# Tuning a nanobody against a CBS domain protein

The target is a CBS domain-containing protein from Calditrichota, possibly just one domain of it: MDSEKLRAPIHSLNPPTPICVNQEEKLKEVIKTMKDHHIGCVCVVDGQNKLQGIFSERDVLTRVVNKKLDTENTPVKEVMTPDPEYLFYDDEIAFALNRMHVGGFRHIPLLDLEGKPRGIISIKDIISYLIKHLKQTN

The starting binder is a nanobody: QVQLQESGGGLVQPGGSLRLSCAASGFISSIKRMRWYRQAPGEEREFVAFIYSDDGVINYADSVKGRFTISRDNGKNTLYLQMNSLKPEDTAVYFCVAFMSPSDRSWGQGTQVTVSS

Structure prediction before any mutation:
Amino acid sequence: MDSEKLRAPIHSLNPPTPICVNQEEKLKEVIKTMKDHHIGCVCVVDGQNKLQGIFSERDVLTRVVNKKLDTENTPVKEVMTPDPEYLFYDDEIAFALNRMHVGGFRHIPLLDLEGKPRGIISIKDIISYLIKHLKQTN
Amino acid sequence: QVQLQESGGGLVQPGGSLRLSCAASGFISSIKRMRWYRQAPGEEREFVAFIYSDDGVINYADSVKGRFTISRDNGKNTLYLQMNSLKPEDTAVYFCVAFMSPSDRSWGQGTQVTVSS
């Protein structure tokens, strides 16, 4: 029964629309966007809104802090995670969880068939979903 | 660039079988994953099956589980879809797609599968 909940499609998590930034946008502004919206990850896109990478709090910690970068002039593409893992709304939640576990990452952007980000999910979203549905066994 | 060519479609009676092939050519070392989609008349493209190149993980749409098998020929750069126990609702144009990056993909032209008595 619980394994059947994990076979549900990712859209069952009601993934939020990701906040996207252009790959040329400057780090200072990208970090401000993350703070202002209280989000841990943004999708980085090109001029055609195609996914190029993700930029997360983990990237801030590992690639920005104490690197003496000029955050006003450094574009986010220089410090983002390029070629991120991605999925689609019809993929199973179980597969998303497996990819996060195997790859050691916490966020997966969701793309349409043209490569444009339409959603984003986190490990927290999956855990919240599981807790909610496990408590419904009684 | 990567080019894809599907083959193996045709007309088959309910309960029959077909094996689709998707031959990849060009810069095939850039392919990260491959998927099968299908599109019935007047409908949007629907996921059928995938295989990841790096770890070989396979998954299927619920509507085809137990009837369809995806596989790959090591060394020939060909993706297969073995379709058994075919039903009229499987009638569609079947497409393969190769993903090289989140923003870079190539579609095949499609092969028609018709399941009719």
């Amino acid at each position: 029964m619980d394994s059947e909940k994990l076979r549900a499609p990712i859209h069952s998590l009601n993934p939020p629309t990701p906040i996207c930034v252009n790959q040329e946008e400057k780090l200072k502004e990208v970090i401000k966007t993350m703070k202002d919206h209280h989000i841990g990850c943004v999708c980085v896109v090109d001029g055609q809104n195609k996914l190029q990478g993700i930029f997360s709090e983990r990237d801030v910690l590992t690639r920005v802090v104490n690197k003496k970068l000029d955050t006003e002039n450094t574009p986010v593409k220089e410090v983002m995670t390029p070629d991120p893992e991605y999925l689609f709304y019809d993929d199973e939640i179980a597969f998303a969880l497996n990819r996060m576990h195997v790859g050691g990452f916490r966020h997966i952007p969701l793309l349409d068939l043209e490569g444009k980000p339409r959603g984003i999910i986190s490990i927290k979203d999956i855990i919240s979903y599981l807790i909610k549905h496990l408590k419904q066994t009684n | 660039q990567v080019q894809l060519q599907e083959s193996g479609g045709g007309l088959v009676q309910p309960g029959g079988s077909l094996r689709l092939s998707c031959a990849a050519s060009g810069f095939i070392s850039s392919i990260k994953r491959m998927r099968w989609y299908r599109q019935a008349p007047g409908e949007e493209r629907e996921f059928v099956a995938f295989i990841y190149s790096d770890d070989g993980v396979i998954n299927y749409a619920d509507s085809v589980k137990g009837r369809f098998t995806i596989s790959r020929d090591n060394g020939k750069n060909t993706l297969y879809l073995q379709m058994n126990s075919l039903k009229p609702e499987d009638t569609a144009v079947y497409f393969c797609v190769a993903f090289m990056s989140p923003s870079d993909r190539s579609w095949g032209q499609g092969t028609q599968v018709t399941v009719s008595s």

Residues are numbered sequentially along each chain, without an antibody numbering scheme. Every structure and binding outcome here is computed, not measured.

The site centers on a target loop running from Asp83 to Glu92, which mixes acidic side chains with the rings of Tyr86 and Phe88. Around it lie the target's helical Phe95 and Arg99, a loop from Asp112 to Gly115, and the stretch from Lys50 to Gln52.

## Trial 1: S103A

Q: The binder's Ser103, in CDR3, hydrogen-bonds to target Gln52. Could S103A boost predicted affinity?

A: No, predicted binding stays about level. Alanine has no hydroxyl and only grazes target Lys50, Leu51 and Gln52, so the hydrogen bond seems to be worth little. The starting design stays.

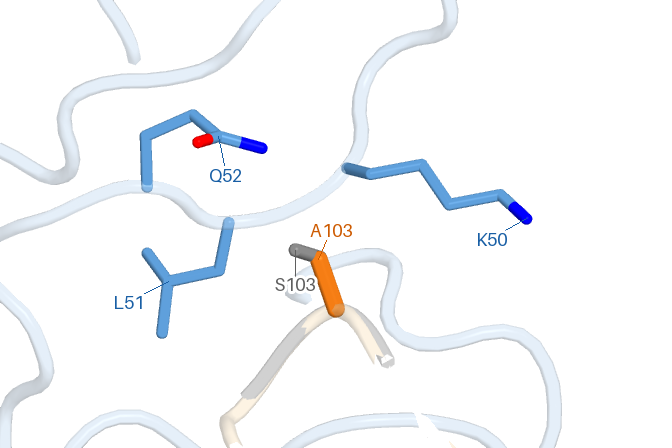
S103A beside target Lys50, Leu51 and Gln52, with the old side chain gray, the new one orange and the target's residues blue. Throughout, dashed lines are the polar contacts of just the one model drawn; a bond that most other predictions lack is treated as absent in the text.

## Trial 2: N59M

Q: The binder's Asn59, in CDR2, just brushes target Glu92. Is the N59M variant predicted to bind more tightly than the best design so far?

A: Yes, it binds more tightly in the model. Met59 rests against target Asp91, Glu92 and Phe95, and binder Tyr52 gains a hydrogen bond to target Arg99. The longer, greasier side chain probably covers surface that asparagine cannot reach. N59M is kept.

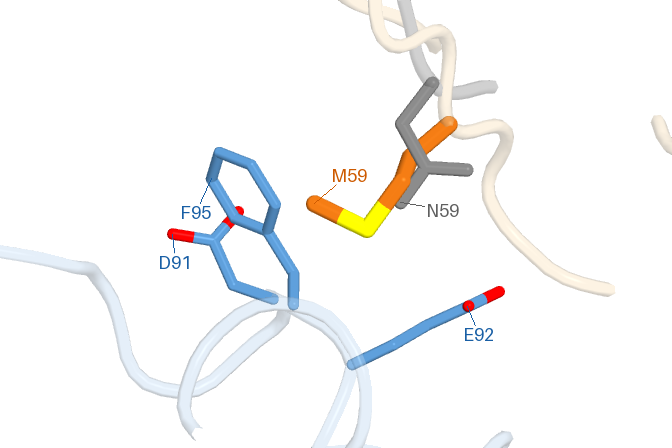
N59M with target Asp91, Glu92 and Phe95.

## Trial 3: S53F and S103A

Q: The binder's Ser53, in CDR2, has no lasting target contact, and Ser103 now only skims target Lys50, Leu51 and Gln52. Is the variant with S53F and S103A a poorer predicted binder?

A: No, it is predicted to be a better one, and both mutations are kept. The contacts do not explain why: Phe53 finds no steady partner, and Ala103 still only skims the target. Binder Tyr52 even loses its new hydrogen bond, Met59 leaves target Asp91, and binder Asp62 sits near the like-charged target Glu92. The earlier neutral result for S103A hints at a role for Phe53, but S53F is not tested alone.

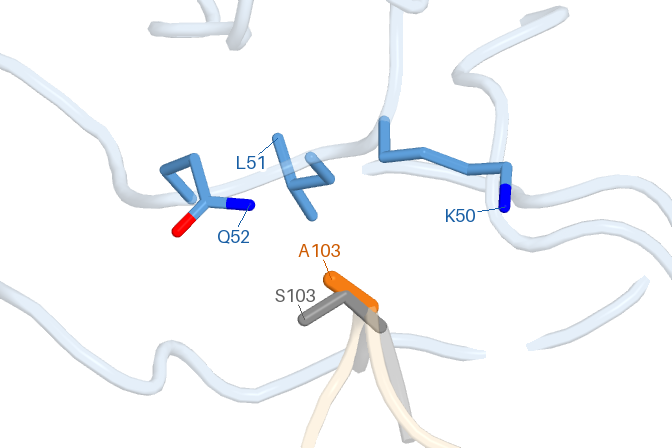
S103A near target Lys50, Leu51 and Gln52.

## Trial 4: R35P

Q: The binder's Arg35, in CDR1, lies against target Phe88 and forms salt bridges with Asp90 and Asp91. Would R35P tighten or loosen the modelled grip?

A: Loosen it greatly, by prediction, and no reliable binding pose emerges. Proline cannot pair with the acids, and it may also distort the binder's backbone. Arg35 stays.

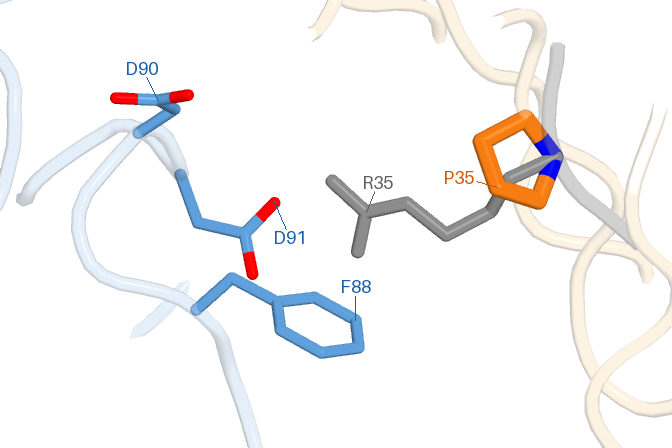
R35P with target Phe88, Asp90 and Asp91.

## Trial 5: R33E

Q: The binder's Arg33, in CDR1, forms a salt bridge with target Glu85, rests on Tyr86 and hydrogen-bonds to it, including to its backbone. Could R33E boost predicted affinity?

A: No, it likely reduces binding sharply. The model cannot place this variant with confidence. Glutamate would face target Glu85 with a like charge and cannot donate arginine's hydrogen bonds, a plausible double penalty. Arg33 stays.

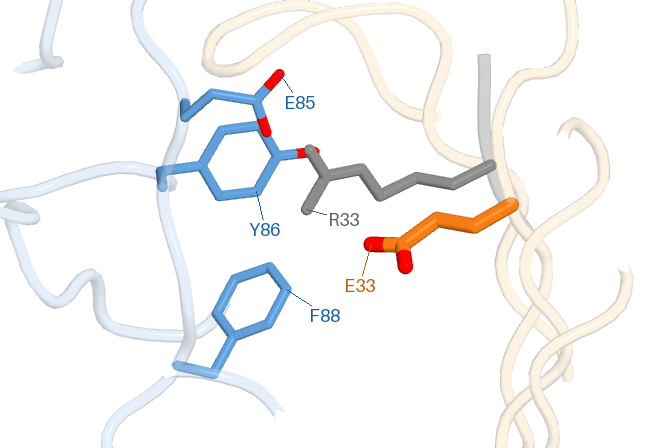
R33E with target Glu85, Tyr86 and Phe88.

## Trial 6: D54S

Q: The binder's Asp54, in CDR2, pairs with target Arg99 in the starting design but has no steady contact in the best design so far. Is the D54S variant predicted to bind more tightly?

A: Yes, the prediction is tighter binding, and D54S is kept. Ser54 has no steady contact either, so the gain has no visible cause. Shedding an unpaired negative charge may help against such an acidic site.

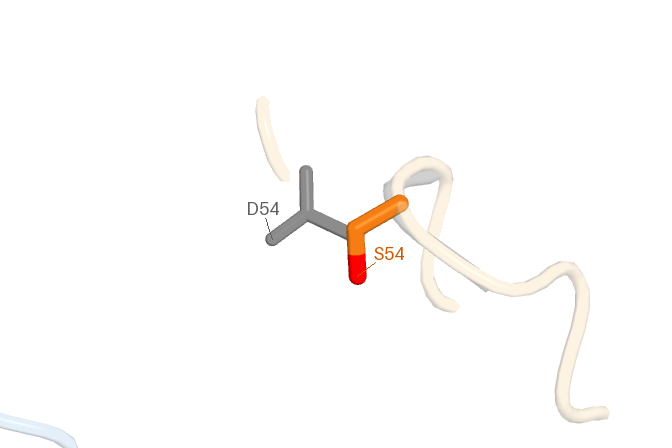
D54S, with no target residue close enough to be drawn.

## Trial 7: Y52R

Q: The binder's Tyr52, in CDR2, hydrogen-bonds to target Glu85 and leans on Phe95 and Arg99. Is the Y52R variant a poorer predicted binder?

A: Yes, a far poorer one in the model, with no dependable pose. Arginine could in principle pair with target Glu85, but it gives up the ring and brings positive charge toward target Arg99. Both may count against it, and Tyr52 stays.

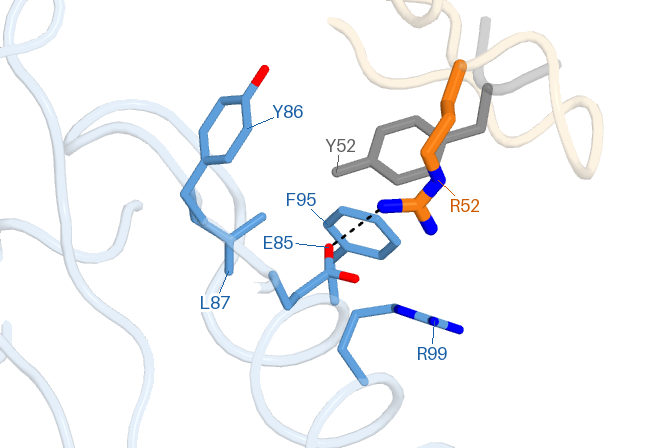
Y52R with target Glu85, Tyr86, Leu87, Phe95 and Arg99.

## Trial 8: F99Y and R105S

Q: In the binder's CDR3, Phe99 sits against target Tyr86 and Phe88, while Arg105 hydrogen-bonds to the backbone of target Leu113. Would F99Y with R105S tighten or loosen the modelled grip?

A: Loosen it, by a large predicted margin. Tyr99 keeps only target Phe88, and Ser105 has no steady partner. Binder Tyr37 and Arg45 leave target Leu113, and Tyr52 leaves target Phe95. New contacts appear, including binder Phe47 on target Phe95, but binder Glu44 also nears the like-charged target Asp90. The blame cannot be divided between the mutations, and neither is kept.

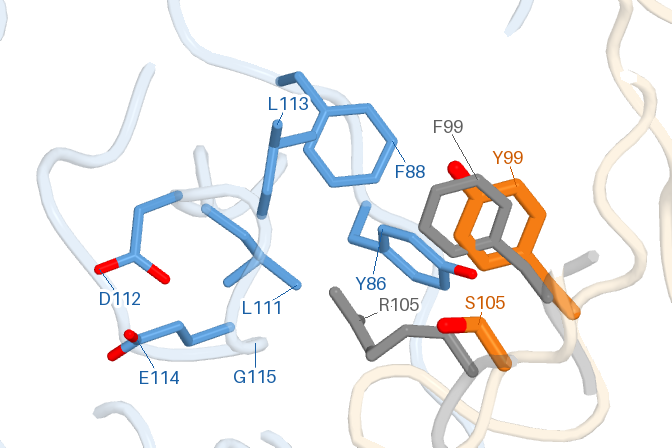
F99Y and R105S with target Tyr86, Phe88 and Leu111 through Gly115.

## Trial 9: F50W and P102K

Q: The binder's Phe50, in CDR2, touches target Phe95, and Pro102, in CDR3, nestles among target Leu51, Asp83, Pro84 and Tyr86. Could F50W with P102K boost predicted affinity?

A: No, the pair likely reduces binding. Trp50 still touches target Phe95, but Lys102 trades proline's packing for a backbone hydrogen bond to target Asp83. Binder Arg33 abandons target Glu85 and Tyr86 for Asp91. This rearrangement may be the cost, though the trial cannot assign it to either mutation. Both are dropped.

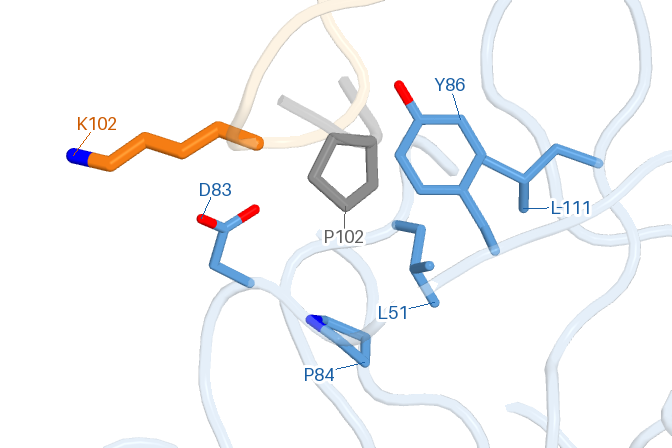
P102K with target Leu51, Asp83, Pro84, Tyr86 and Leu111.

## Trial 10: R33K

Q: The binder's Arg33 holds target Glu85 by a salt bridge and Tyr86 by packing and a bond to its backbone. Is the R33K variant predicted to bind more tightly?

A: No, predicted binding is much weaker. Lys33 makes the same kinds of contact, so these do not account for the drop. With glutamate also faring badly, the position may need arginine's flat guanidinium group, which can lie on a ring while donating hydrogen bonds in several directions. Arg33 stays.

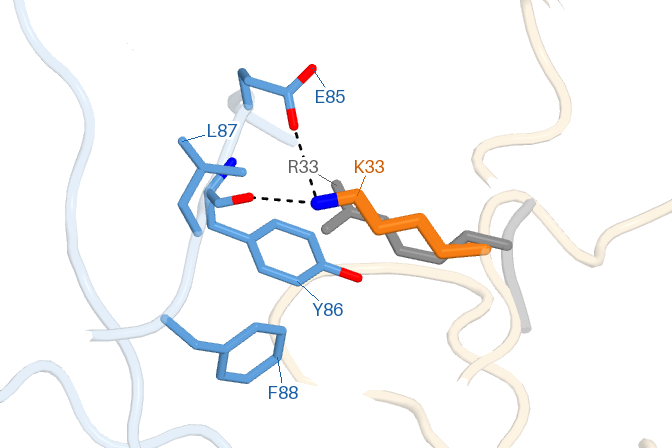
R33K with target Glu85, Tyr86, Leu87 and Phe88.

## Trial 11: R35Y and S101Y

Q: The binder's Arg35 engages target Phe88, Asp90 and Asp91, while Ser101, in CDR3, lightly touches target Asp83 and Tyr86. Is the variant with R35Y and S101Y a poorer predicted binder?

A: Yes, far poorer by prediction, and the model settles on no convincing pose. Losing the salt bridges would fit the R35P result, but the bulk of Tyr101 could also be responsible. Neither mutation is kept.

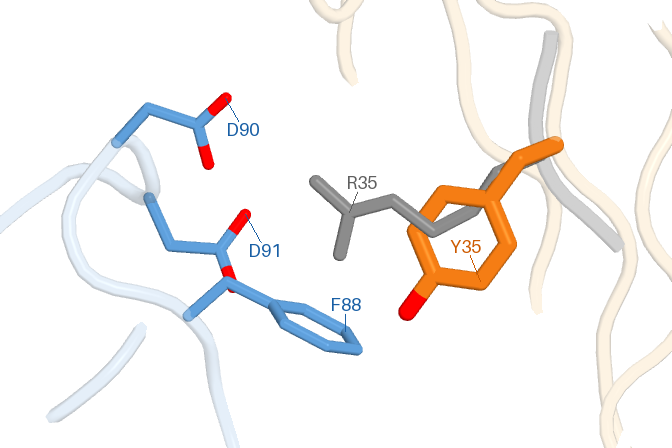
R35Y, with the variant laid onto the earlier design's pose, beside target Phe88, Asp90 and Asp91.

## Trial 12: F99R

Q: The binder's Phe99 contacts the rings of target Tyr86 and Phe88. Would F99R tighten or loosen the modelled grip?

A: Loosen it markedly, the model predicts. The new arginine still touches both rings, but the pose shifts. Binder Tyr37 and Arg45 come off target Leu113, and binder Phe47 takes over from Tyr52 on target Phe95. A charged group seems ill suited to this aromatic patch, and Phe99 stays.

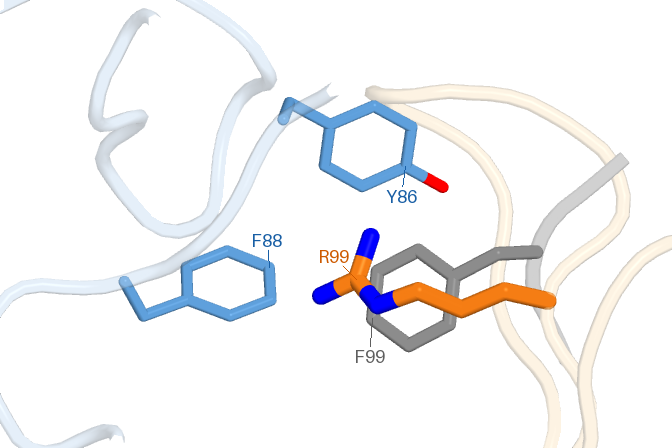
F99R with target Tyr86 and Phe88.

## Trial 13: F99L

Q: Starting again from binder Phe99 on target Tyr86 and Phe88, could F99L boost predicted affinity?

A: No, binding likely stays level. Leu99 keeps target Phe88 but loses Tyr86, while binder Arg105 adds packing on target Leu113 and a hydrogen bond to the backbone of Asp112. Nonpolar character may matter more here than the ring itself. With no gain, Phe99 stays.

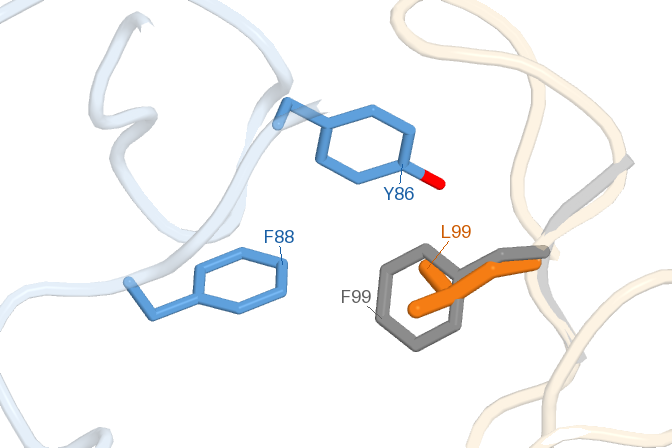
F99L with target Tyr86 and Phe88.

## Trial 14: R105Q

Q: The binder's Arg105 hydrogen-bonds to the backbone of target Leu113. Is the R105Q variant predicted to bind more tightly?

A: No, modelled binding is far weaker, although Gln105 keeps that bond. Binder Ala103 gains contact with target Lys50, but Arg45 slips off target Leu113 and Pro102 off target Asp83. Arginine's charge may matter near target Asp112 and Glu114, even though no salt bridge is seen. Arg105 stays.

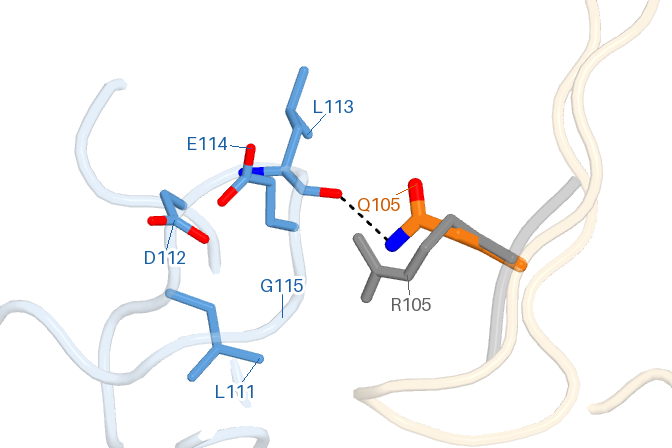
R105Q with target Leu111, Asp112, Leu113, Glu114 and Gly115.

## Trial 15: R105I

Q: Is the R105I variant, which replaces the same binder arginine bonded to target Leu113, a poorer predicted binder?

A: Yes, it is predicted to be much poorer. Ile105 rests on target Phe88 instead. Binder Tyr37 loses target Leu113, and binder Lys65 loses its salt bridge to target Glu92. Every replacement tried here is shorter and uncharged, which suggests that reach, charge or both matter. Arg105 stays.

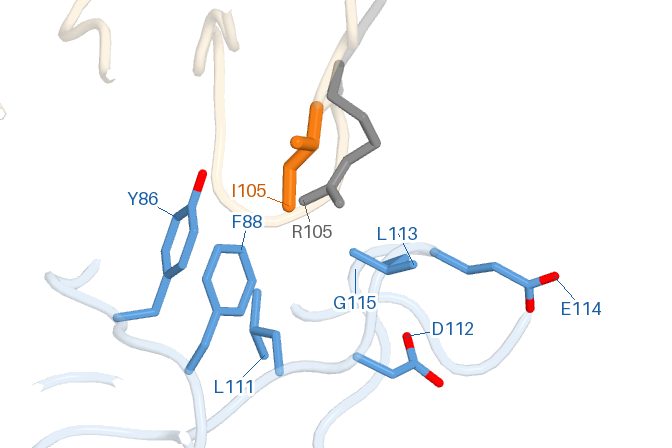
R105I with target Tyr86, Phe88 and Leu111 through Gly115.

## Trial 16: Y52H

Q: The binder's Tyr52 spans target Glu85, Phe95 and Arg99. Would Y52H tighten or loosen the modelled grip?

A: Loosen it substantially, according to the prediction. His52 keeps target Phe95 but loses Arg99 and the hydrogen bond to Glu85. Together with Y52R, this suggests the position needs both a large ring and a far-reaching hydroxyl. Tyr52 stays.

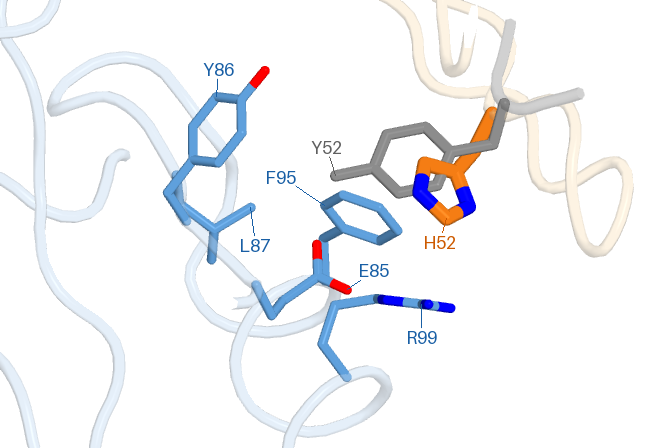
Y52H with target Glu85, Tyr86, Leu87, Phe95 and Arg99.

## Trial 17: P102K

Q: The binder's Pro102 fits against target Leu51, Asp83, Pro84 and Tyr86. Could P102K on its own boost predicted affinity?

A: No, it likely reduces binding. Lys102 again keeps only a backbone hydrogen bond to target Asp83, and binder Arg33 moves from target Glu85 and Tyr86 to Phe88 and Asp91. P102K is therefore enough to produce a predicted loss like that of trial 9. Proline's compact, rigid ring probably both fills this spot and steadies CDR3, and it stays.

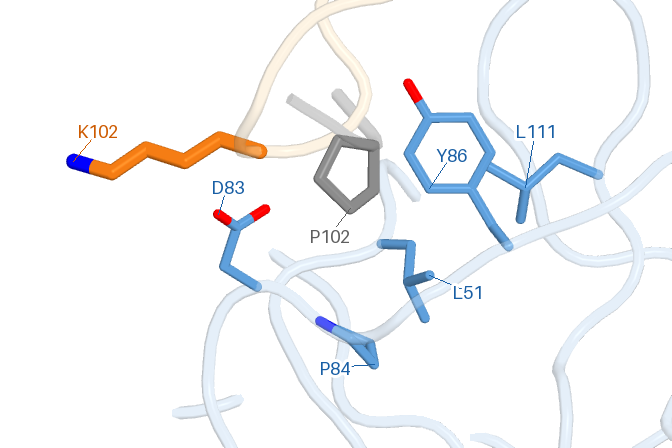
P102K with target Leu51, Asp83, Pro84, Tyr86 and Leu111.

## Trial 18: S101N

Q: The binder's Ser101 only grazes target Asp83 and Tyr86. Is the S101N variant predicted to bind more tightly?

A: No, predicted binding is weaker. Asn101 makes the same faint contacts, and binder Met100 gains a backbone hydrogen bond to target Tyr86. However, binder Arg33 again leaves target Glu85 and Tyr86 for Phe88 and Asp91. A larger residue may nudge CDR3 and displace that arginine indirectly. Ser101 stays.

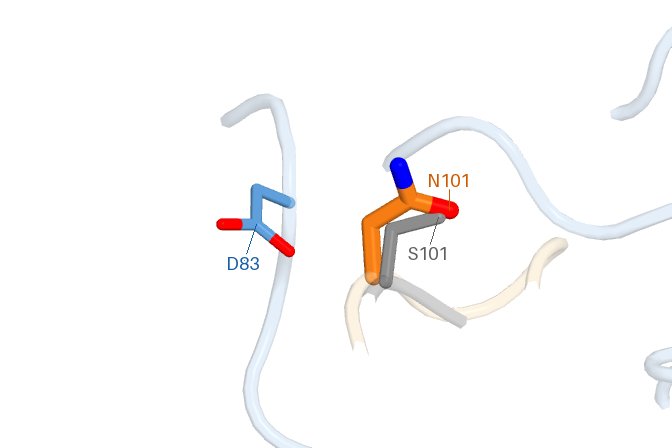
S101N beside target Asp83.

## The best design and what the target wants

The best design overall comes from trial 6 and carries S53F, D54S, N59M and S103A: QVQLQESGGGLVQPGGSLRLSCAASGFISSIKRMRWYRQAPGEEREFVAFIYFSDGVIMYADSVKGRFTISRDNGKNTLYLQMNSLKPEDTAVYFCVAFMSPADRSWGQGTQVTVSS

It is predicted to bind far better than the starting design, with a confidently modelled interface.

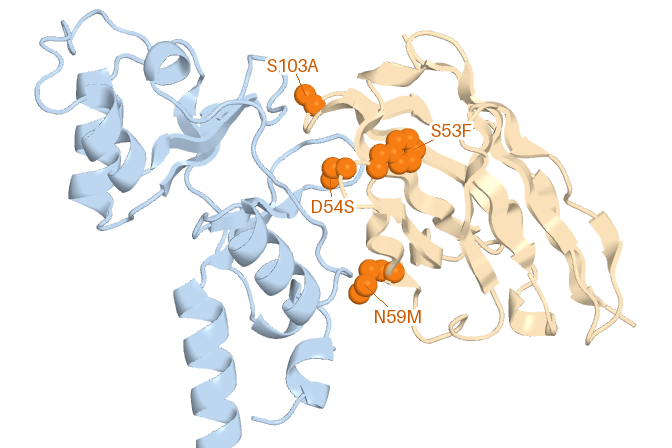
The whole final complex, with the target pale blue, the binder pale orange and the side chains that differ from the start as orange spheres.

The predictions favor arginines at binder positions 33 and 35, facing the target's acidic loop. The first engages target Glu85 and Tyr86, and the second Phe88, Asp90 and Asp91. They also favor Arg105 at the backbone of target Leu113, whose side chain is covered by the binder's framework residues Tyr37, Arg45 and Trp107.

Around target Phe95, they favor binder Tyr52, which also reaches target Glu85 and Arg99, and the hydrophobic Met59, alongside Phe50 and Val57. Binder Asp55 and Lys65 add salt bridges to target Arg99 and Glu92, though neither is tested. In CDR3, the predictions favor phenylalanine or leucine at 99, a small serine at 101 and proline at 102, while 103 accepts serine or alanine. Phe53 and Ser54 arrive with predicted gains that direct contacts do not explain.

The predictions argue against replacing the three key arginines, even with lysine at 33, and against putting positive charge at binder positions 52, 99 or 102. They also disfavor shrinking Tyr52, and CDR3 changes that pull Arg33 away from target Glu85 and Tyr86.